# Antibody variants against a virion structural protein

The target is a virion structural protein: MANVFKLATKANVGVTTVGIYTAPLATTTTIIGITLANISGSGINVAVGITRATADDVSILKNVPIPQGSSLEFMNGNKLVLEATDTLTATSDVSASLDVSVTLLEMT

The starting antibody Fv, numbered sequentially along each chain: VH: QVQLVQSGAEVKKPGASVKVSCKASGYNFTKYNMHWVRQAPGQGLEWMGYIKPKNDETKYNEKFKGKATMTSDTSASTAYMELSSLRSDDTAVYYCARSISVVNNLLVYWGQGTTVTVSS VL: DIVMTQSPSTLSASVGDRVTITCKASQSVNDYLAWYQQKPGKAPKLLISDADNLASGVPSRFSGSGSGTEFTLTISSLQPDDFATYFCQQYDDDSPTFGQGTKLEIK

Computed backbone of the complex, before any changes:
Amino acid sequence: MANVFKLATKANVGVTTVGIYTAPLATTTTIIGITLANISGSGINVAVGITRATADDVSILKNVPIPQGSSLEFMNGNKLVLEATDTLTATSDVSASLDVSVTLLEMT
Amino acid sequence: QVQLVQSGAEVKKPGASVKVSCKASGYNFTKYNMHWVRQAPGQGLEWMGYIKPKNDETKYNEKFKGKATMTSDTSASTAYMELSSLRSDDTAVYYCARSISVVNNLLVYWGQGTTVTVSS
Amino acid sequence: DIVMTQSPSTLSASVGDRVTITCKASQSVNDYLAWYQQKPGKAPKLLISDADNLASGVPSRFSGSGSGTEFTLTISSLQPDDFATYFCQQYDDDSPTFGQGTKLEIK
Repeated sequence: MANVFKLATKANVGVTTVGIYTAPLATTTTIIGITLANISGSGINVAVGITRATADDVSILKNVPIPQGSSLEFMNGNKLVLEATDTLTATSDVSASLDVSVTLLEMT
Repeated sequence: QVQLVQSGAEVKKPGASVKVSCKASGYNFTKYNMHWVRQAPGQGLEWMGYIKPKNDETKYNEKFKGKATMTSDTSASTAYMELSSLRSDDTAVYYCARSISVVNNLLVYWGQGTTVTVSS
Repeated sequence: DIVMTQSPSTLSASVGDRVTITCKASQSVNDYLAWYQQKPGKAPKLLISDADNLASGVPSRFSGSGSGTEFTLTISSLQPDDFATYFCQQYDDDSPTFGQGTKLEIK
């Protein structure tokens, strides 16, 4: 059994939904924190979701506004657990407008 | 247990077409993308494209546009790749491979390969 | 497309040797780099994901390192089962690409 803290990042997230982090095979991952930074010159609306291997995909944030020059941190001490192949995703309504940072713990 | 079982070897003449199948089991077929990878004799691996079985969305390597057609049958948990207008340089082993997720193209499970031989 | 270049193309080594295979990307792929092992007549087998993450069931003599544009696969002490061809693959974008392969032969 190994426990590894990691930072997963994805810059310039835009209108195409992208994977930020995928839990590896044989791995359970605890998501500790997620930061969403608006890097554009305008307000943006963002979405964060999880694609699930063993259940329906779910939204965590849908159509959430982030003002110009702002960021959003939304975990508030709550934890998300990803099972193997579950994927944290993000989307913005503005091209190349969102930087995502994810602090996590992988347990094998 | 995830398994990808491909159809058997094919021998074809130039100008013909061939359709290779990849039957998936051990997971929810619509939760992952199916990729196709070519390996010519003595050569490396070449990514050909993928299909998303959930909505039949495809993306092709530009080299294989017009040559390869990827489809799926969700009721049979089977992906297909058809090669048209075969030439001798289409002789290769063709693999199906499943990605780790719909947005992450790491290829984690592979079929056994299907040898397609094109000779006159 | 992101071009992946492996070196060397062929490597001769003996059982017990330490070997290193390098993969270079034409642009940054961050840590989205995998290593595969392929034996003749067999499908590729995933060894390492995310540059350094050993896949389940892979012996600890295999290790990966690197980020950005340059990556290394190391086998610390070759075993007879390790003579095979090795491929890197990037998956930073929606058009994954492979290196040309490194054939590891018995000396």

Every structure and binding outcome here comes from a prediction rather than a measurement.

Design 1. Mutating V to Y at heavy-chain position 103, in CDR-H3, is predicted to strengthen binding. The valine rests against target V18, G19 and T87, while the tyrosine keeps V18 and trades the others for T17, T51 and T89. Its longer, flat side chain probably covers this threonine-rich surface better, since threonine methyl groups can pack against a ring. This becomes the parent sequence.

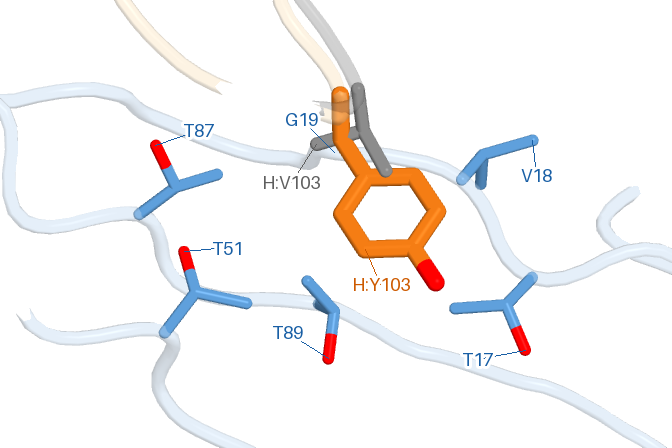
V to Y at heavy-chain 103, with the old side chain gray, the new one orange, and target residues including T17, T51 and T89 blue. Throughout, dashed lines are the polar contacts of just the one model drawn; only those that persist from model to model count as bonds in the text.

Design 2. Two CDR-H1 mutations, K to A at heavy-chain position 31 and Y to R at 32, are expected to reduce affinity. The lysine's salt bridge to target D57 and hydrogen bonds to the R52 and A55 backbone give way to an alanine contact with A53. The arginine bonds to target T51 and the T85 backbone, but heavy-chain N104 loses target T22. The gains apparently fall short of the losses, and the parent sequence stays.

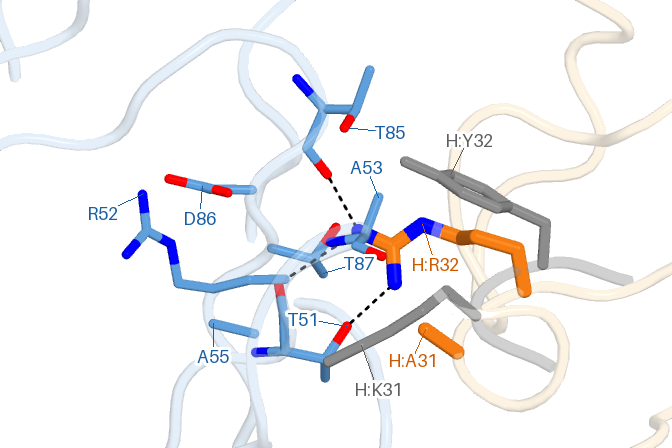
K to A at heavy-chain 31 and Y to R at 32, near target R52, A53 and T85.

Design 3. Changing Y to N at heavy-chain position 32 is predicted to be roughly neutral. The tyrosine's hydrogen bond to target T85 disappears, and the shorter asparagine finds no lasting partner, which suggests that this bond contributes little. The mutation is not kept.

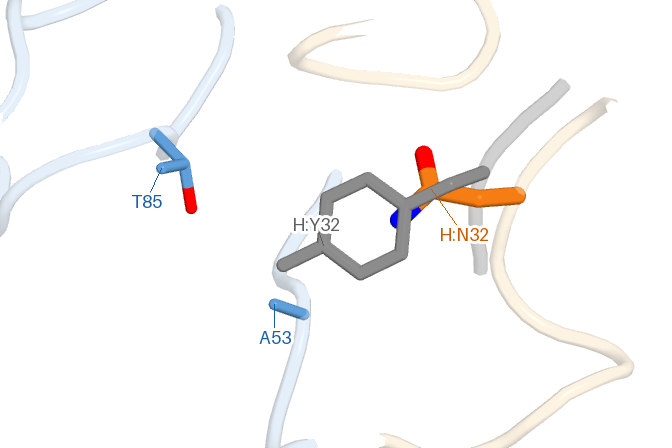
Y to N at heavy-chain 32, beside target A53 and T85.

Design 4. With Y to H at heavy-chain position 103 and N to I at 104, the design comes out far behind in the prediction. It has no reliable modelled placement on the target, so its contacts are unknown. Histidine is smaller and more polar than tyrosine, and an isoleucine side chain cannot reproduce the asparagine's hydrogen bond to target T22. Either could matter, and both are dropped.

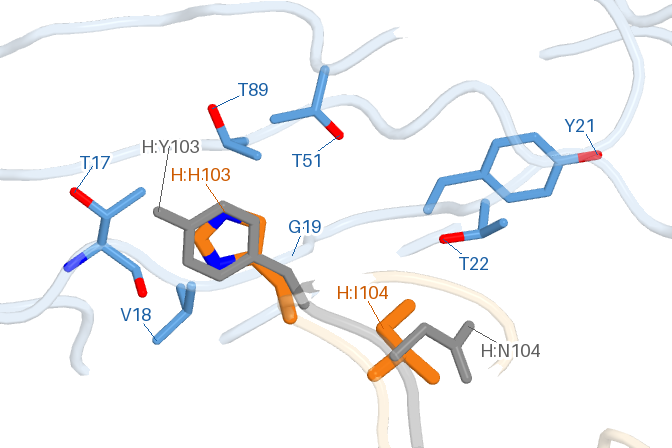
Y to H at heavy-chain 103 and N to I at 104, with target T17, T22, T51 and T89.

Design 5. Combining V to E at heavy-chain position 102 with D to L at light-chain position 50, in CDR-L2, is expected to enhance affinity. The valine has no consistent contact, and the glutamate lies near target D57, a normally unfavorable pairing of negative charges. The leucine loses the aspartate's faint contact with target P24. Neither explains the gain, although a new salt bridge between heavy-chain K54 and target D57 may contribute. Both mutations enter the parent sequence.

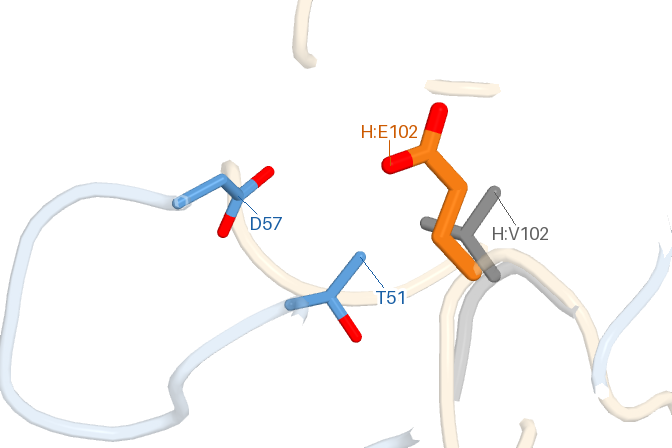
V to E at heavy-chain 102, near target T51 and D57.

Design 6. Reverting Y to V at heavy-chain position 103 and L to D at light-chain position 50 is predicted to weaken binding greatly. No dependable complex emerges. In the parent sequence, which is retained, the tyrosine covers target T17, T51 and T89 while the leucine has no stable contact. Together with design 1, that makes losing the ring the likelier cause.

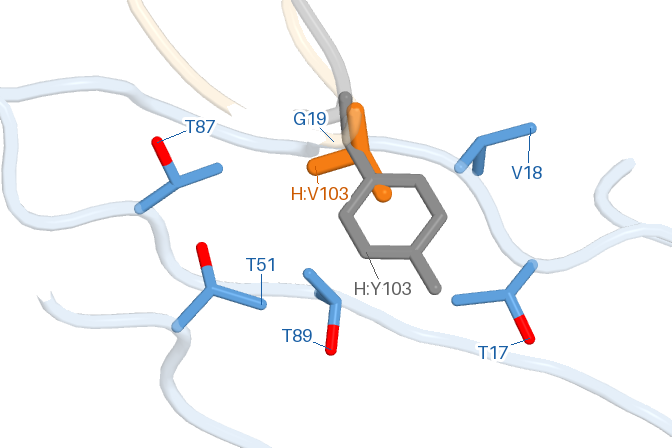
Y to V at heavy-chain 103, among target T17, V18, T51 and T89.

Design 7. Mutating K to R at heavy-chain position 31 and Y to D at 32 is predicted to be strongly deleterious. The binding geometry becomes uncertain. Arginine keeps the positive charge but may fit the site at target R52, A55 and D57 poorly, while aspartate replaces the ring against T85 with a negative charge. Their effects cannot be separated, and neither is kept.

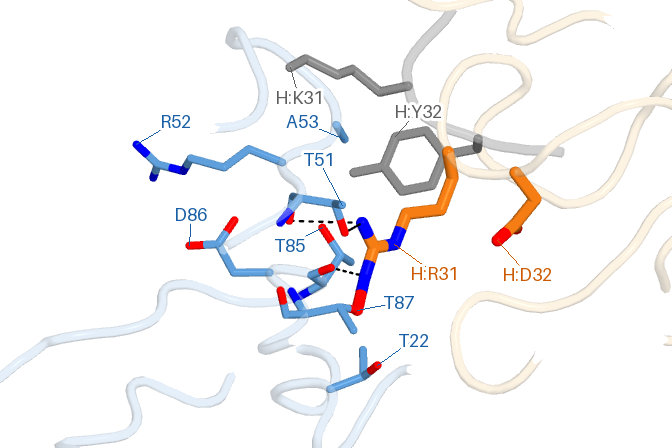
K to R at heavy-chain 31 and Y to D at 32, with target R52, T85 and D86.

Design 8. The CDR-H3 pair of S to K at heavy-chain position 101 and Y to D at 109 is expected to reduce affinity sharply. In the parent sequence, the serine hydrogen-bonds to target T87 and the tyrosine grazes L25. A long lysine may not fit the serine's space, and aspartate is a poor partner for leucine, but the modelled complex is too uncertain to confirm either idea. The pair is discarded.

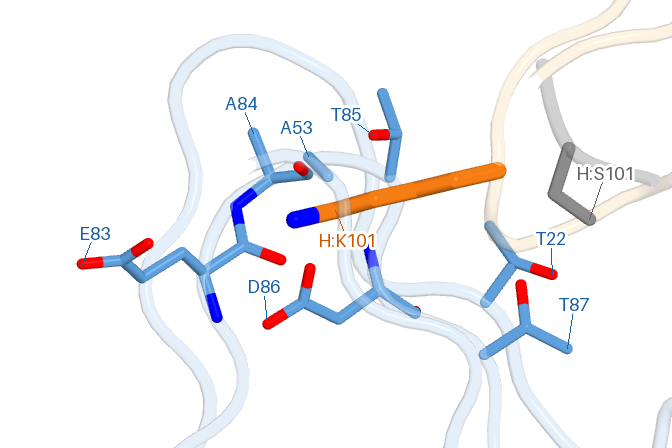
S to K at heavy-chain 101, overlaid on the parent's pose near target T22, T85 and T87.

Design 9. Changing Y to W at light-chain position 32, in CDR-L1, along with L to D at light-chain position 50, is predicted to be beneficial. The tyrosine only brushes target T9, K10 and I20, whereas tryptophan settles against G19 and I20. Its broader ring plausibly suits the exposed backbone at glycine and the nonpolar isoleucine. Light-chain position 50 has no lasting contact either way, so tryptophan is the likelier contributor, though it is not tested alone. Both mutations carry forward.

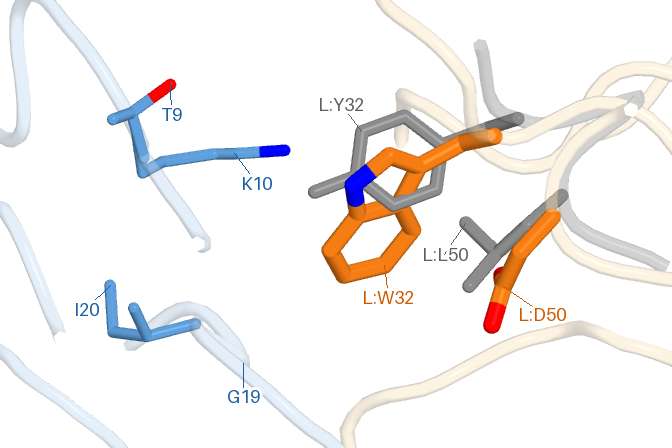
Y to W at light-chain 32 and L to D at 50, with target T9, K10, G19 and I20.

Design 10. A design with Y to S at heavy-chain position 103 and Y to I at 109 falls far behind in the prediction. It cannot be placed on the target with confidence. Serine is probably too short to span target T17, T51 and T89, although altering the marginal contact with L25 could also play a part. The parent sequence is unchanged.

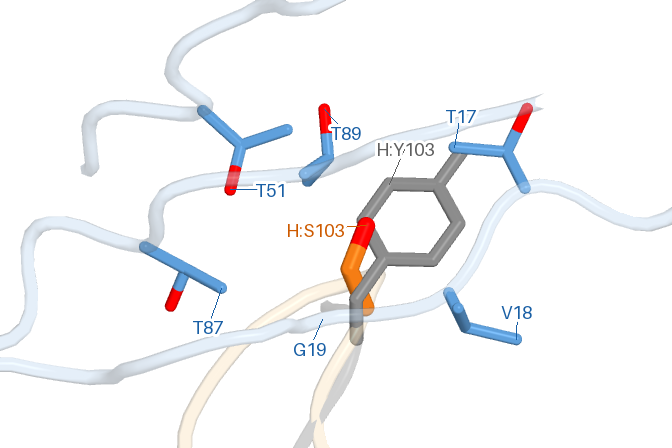
Y to S at heavy-chain 103, facing target T17, T51 and T89.

Design 11. Pairing N to S at heavy-chain position 104 with W to Y at light-chain position 32 is predicted to weaken binding substantially. Serine loses the hydrogen bond to target T22, tyrosine gives up the close packing on G19 and I20, and the salt bridge from light-chain D92 to target K10 disappears. Heavy-chain S101 picks up target T22, and heavy-chain Y103 gains V18 and G19, but these contacts apparently cannot compensate. Neither mutation is kept.

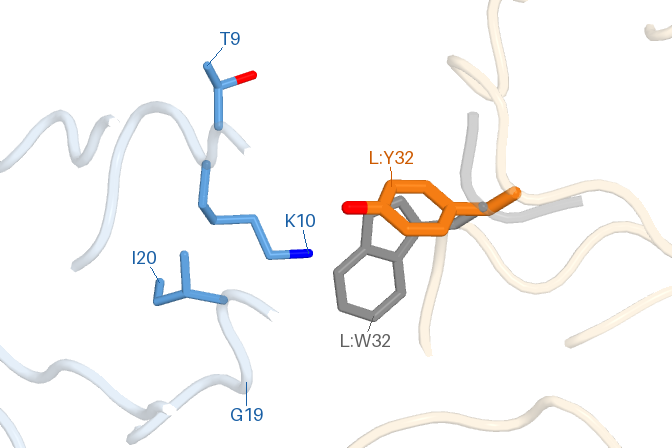
W to Y at light-chain 32, beside target K10, G19 and I20.

Design 12. Mutating Y to F at heavy-chain position 109 comes out about level in the prediction. Without the hydroxyl, the ring goes from skimming target L25 to lying against it. The nonpolar match is reasonable but seems to add little, and the parent sequence keeps its tyrosine.

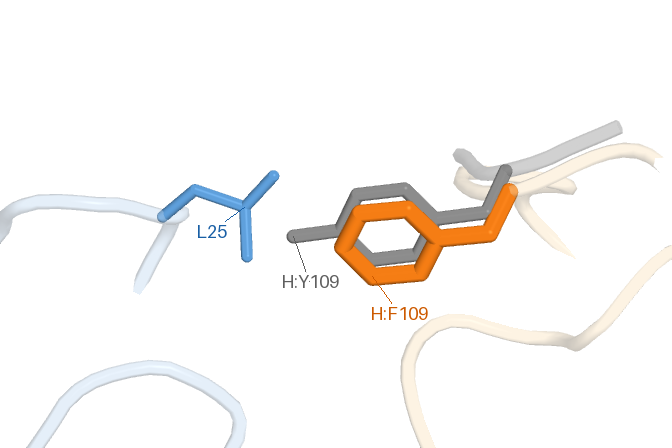
Y to F at heavy-chain 109, next to target L25.

Design 13. Together, K to V at heavy-chain position 31 and I to H at 100 are expected to reduce affinity greatly. The model gives no trustworthy arrangement. Valine cannot supply the lysine's salt bridge to target D57 or its side-chain hydrogen bonds, and histidine puts a polar ring where isoleucine fits against target T22 and T85. Both may hurt, and both are dropped.

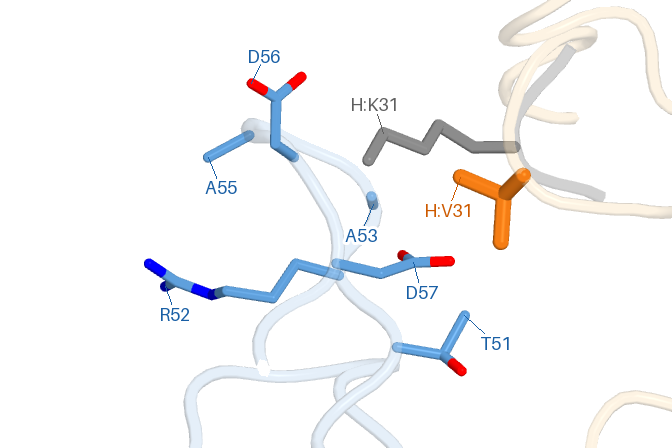
K to V at heavy-chain 31, near target R52, A55 and D57.

Design 14. Changing I to T at heavy-chain position 100 and Y to H at 103 is predicted to be highly deleterious. Both side chains become smaller and more polar, which could erode packing on target T22 and T85 and on the patch around T51. With the antibody's position unresolved, this remains an inference. The parent sequence stands.

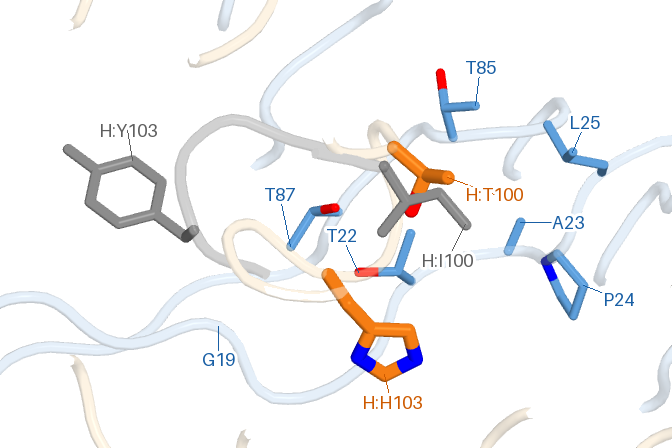
I to T at heavy-chain 100 and Y to H at 103, overlaid on the parent's pose with target G19, T22 and T85.

Design 15. The combination of Y to W at heavy-chain position 32 and Y to N at 103 comes out far behind in the prediction. Tryptophan contacts target A53 instead of T85. Asparagine retains target T89 and forms a backbone-to-backbone hydrogen bond with G19, but loses T17 and T51. Heavy-chain K31 and V108 also stop packing against target R52 and L25, respectively. The lost packing seems to outweigh the new bond, and the design is set aside.

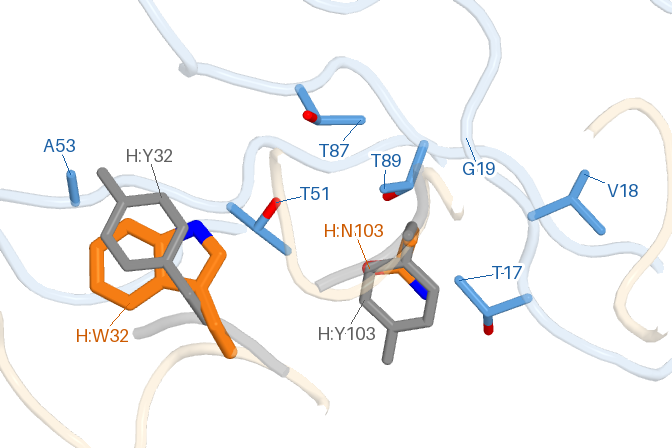
Y to W at heavy-chain 32 and Y to N at 103, with target G19, A53 and T89.

Design 16. Mutating Y to L at heavy-chain position 32 and N to P at 104 is predicted to weaken binding severely. No clear binding mode emerges, and neither new side chain can make the earlier hydrogen bonds to target T85 and T22. Because heavy-chain position 32 tolerates asparagine, suspicion leans toward the proline, which may also distort CDR-H3, though the leucine cannot be ruled out. Neither carries forward.

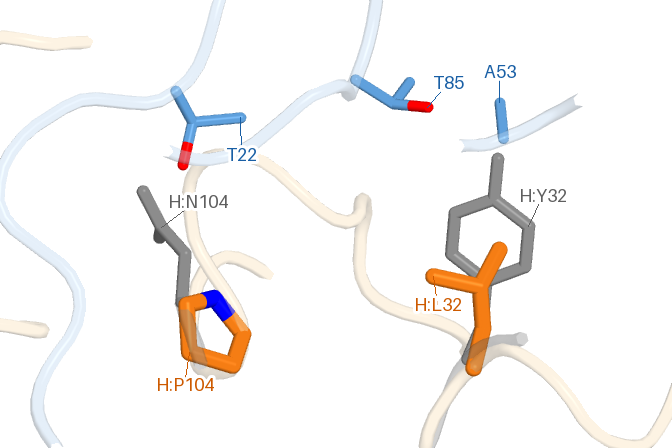
Y to L at heavy-chain 32 and N to P at 104, overlaid on the parent's pose with target T22, A53 and T85.

Design 17. Changing R to S at heavy-chain position 98 and I to V at 100 is expected to reduce affinity markedly. Serine loses the arginine's slight contact with target T85, while valine keeps T85 but no longer reaches T22. Heavy-chain Y32 shifts from target T85 to A53, and heavy-chain V108 leaves target L25. This suggests a wider rearrangement that a new salt bridge from light-chain D52 to target K6 does not offset. The parent sequence is retained.

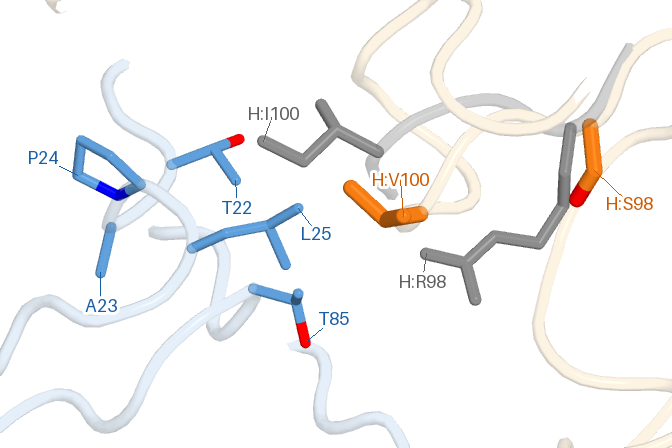
R to S at heavy-chain 98 and I to V at 100, near target T22, L25 and T85.

Design 18. On its own, Y to L at heavy-chain position 103 is predicted to be strongly deleterious. Leucine still touches target T17 and T89 but misses T51. Nonpolar bulk alone thus seems insufficient, and the tyrosine's reach, flat ring or hydroxyl probably matters. The mutation is not adopted.

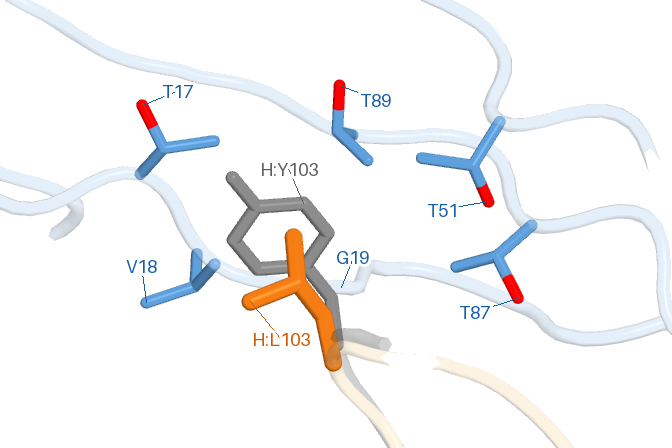
Y to L at heavy-chain 103, with target T17, T51 and T89.

The best overall is design 9, which comes out far ahead of the start in the prediction and has a confidently modelled interface. It carries V to E at heavy-chain position 102, V to Y at heavy-chain position 103 and Y to W at light-chain position 32. Light-chain position 50 is back to its original aspartate.

Its sequence is: VH: QVQLVQSGAEVKKPGASVKVSCKASGYNFTKYNMHWVRQAPGQGLEWMGYIKPKNDETKYNEKFKGKATMTSDTSASTAYMELSSLRSDDTAVYYCARSISEYNNLLVYWGQGTTVTVSS VL: DIVMTQSPSTLSASVGDRVTITCKASQSVNDWLAWYQQKPGKAPKLLISDADNLASGVPSRFSGSGSGTEFTLTISSLQPDDFATYFCQQYDDDSPTFGQGTKLEIK

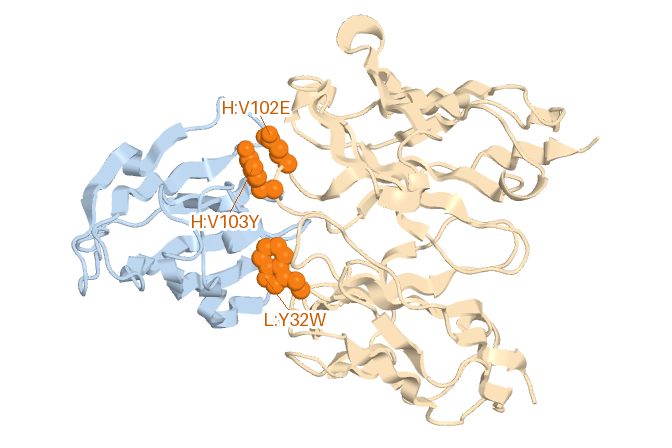
The final complex, with the target pale blue, the antibody pale orange and the side chains that differ from the start as orange spheres.

Against this target, the predictions favor large aromatic side chains on the strands. The clearest case is tyrosine at heavy-chain 103, spanning target T17, T51 and T89, where valine and leucine each fare worse in direct comparisons. Tryptophan at light-chain 32, against target G19 and I20, also appears favored, though only on the evidence of paired mutations.

Around those rings, the best model has nonpolar heavy-chain I100 against target T22 and T85, and heavy-chain V108 against target L25. The small polar heavy-chain residues S101 and N104 hydrogen-bond to target T87 and T22. Complementary charges complete the site, with heavy-chain K31 and K54 meeting target D57 and light-chain D92 meeting target K10. None of these positions is tested alone, so their individual weights are uncertain.

The predictions argue against shrinking heavy-chain Y103, and against combinations that replace heavy-chain K31, I100, S101 or N104, even with similar residues. They leave room for asparagine at heavy-chain 32 or phenylalanine at heavy-chain 109. Heavy-chain E102 arrives with a second mutation and has no evident favorable contact, so it gives no general reason to put a negative charge beside target D57.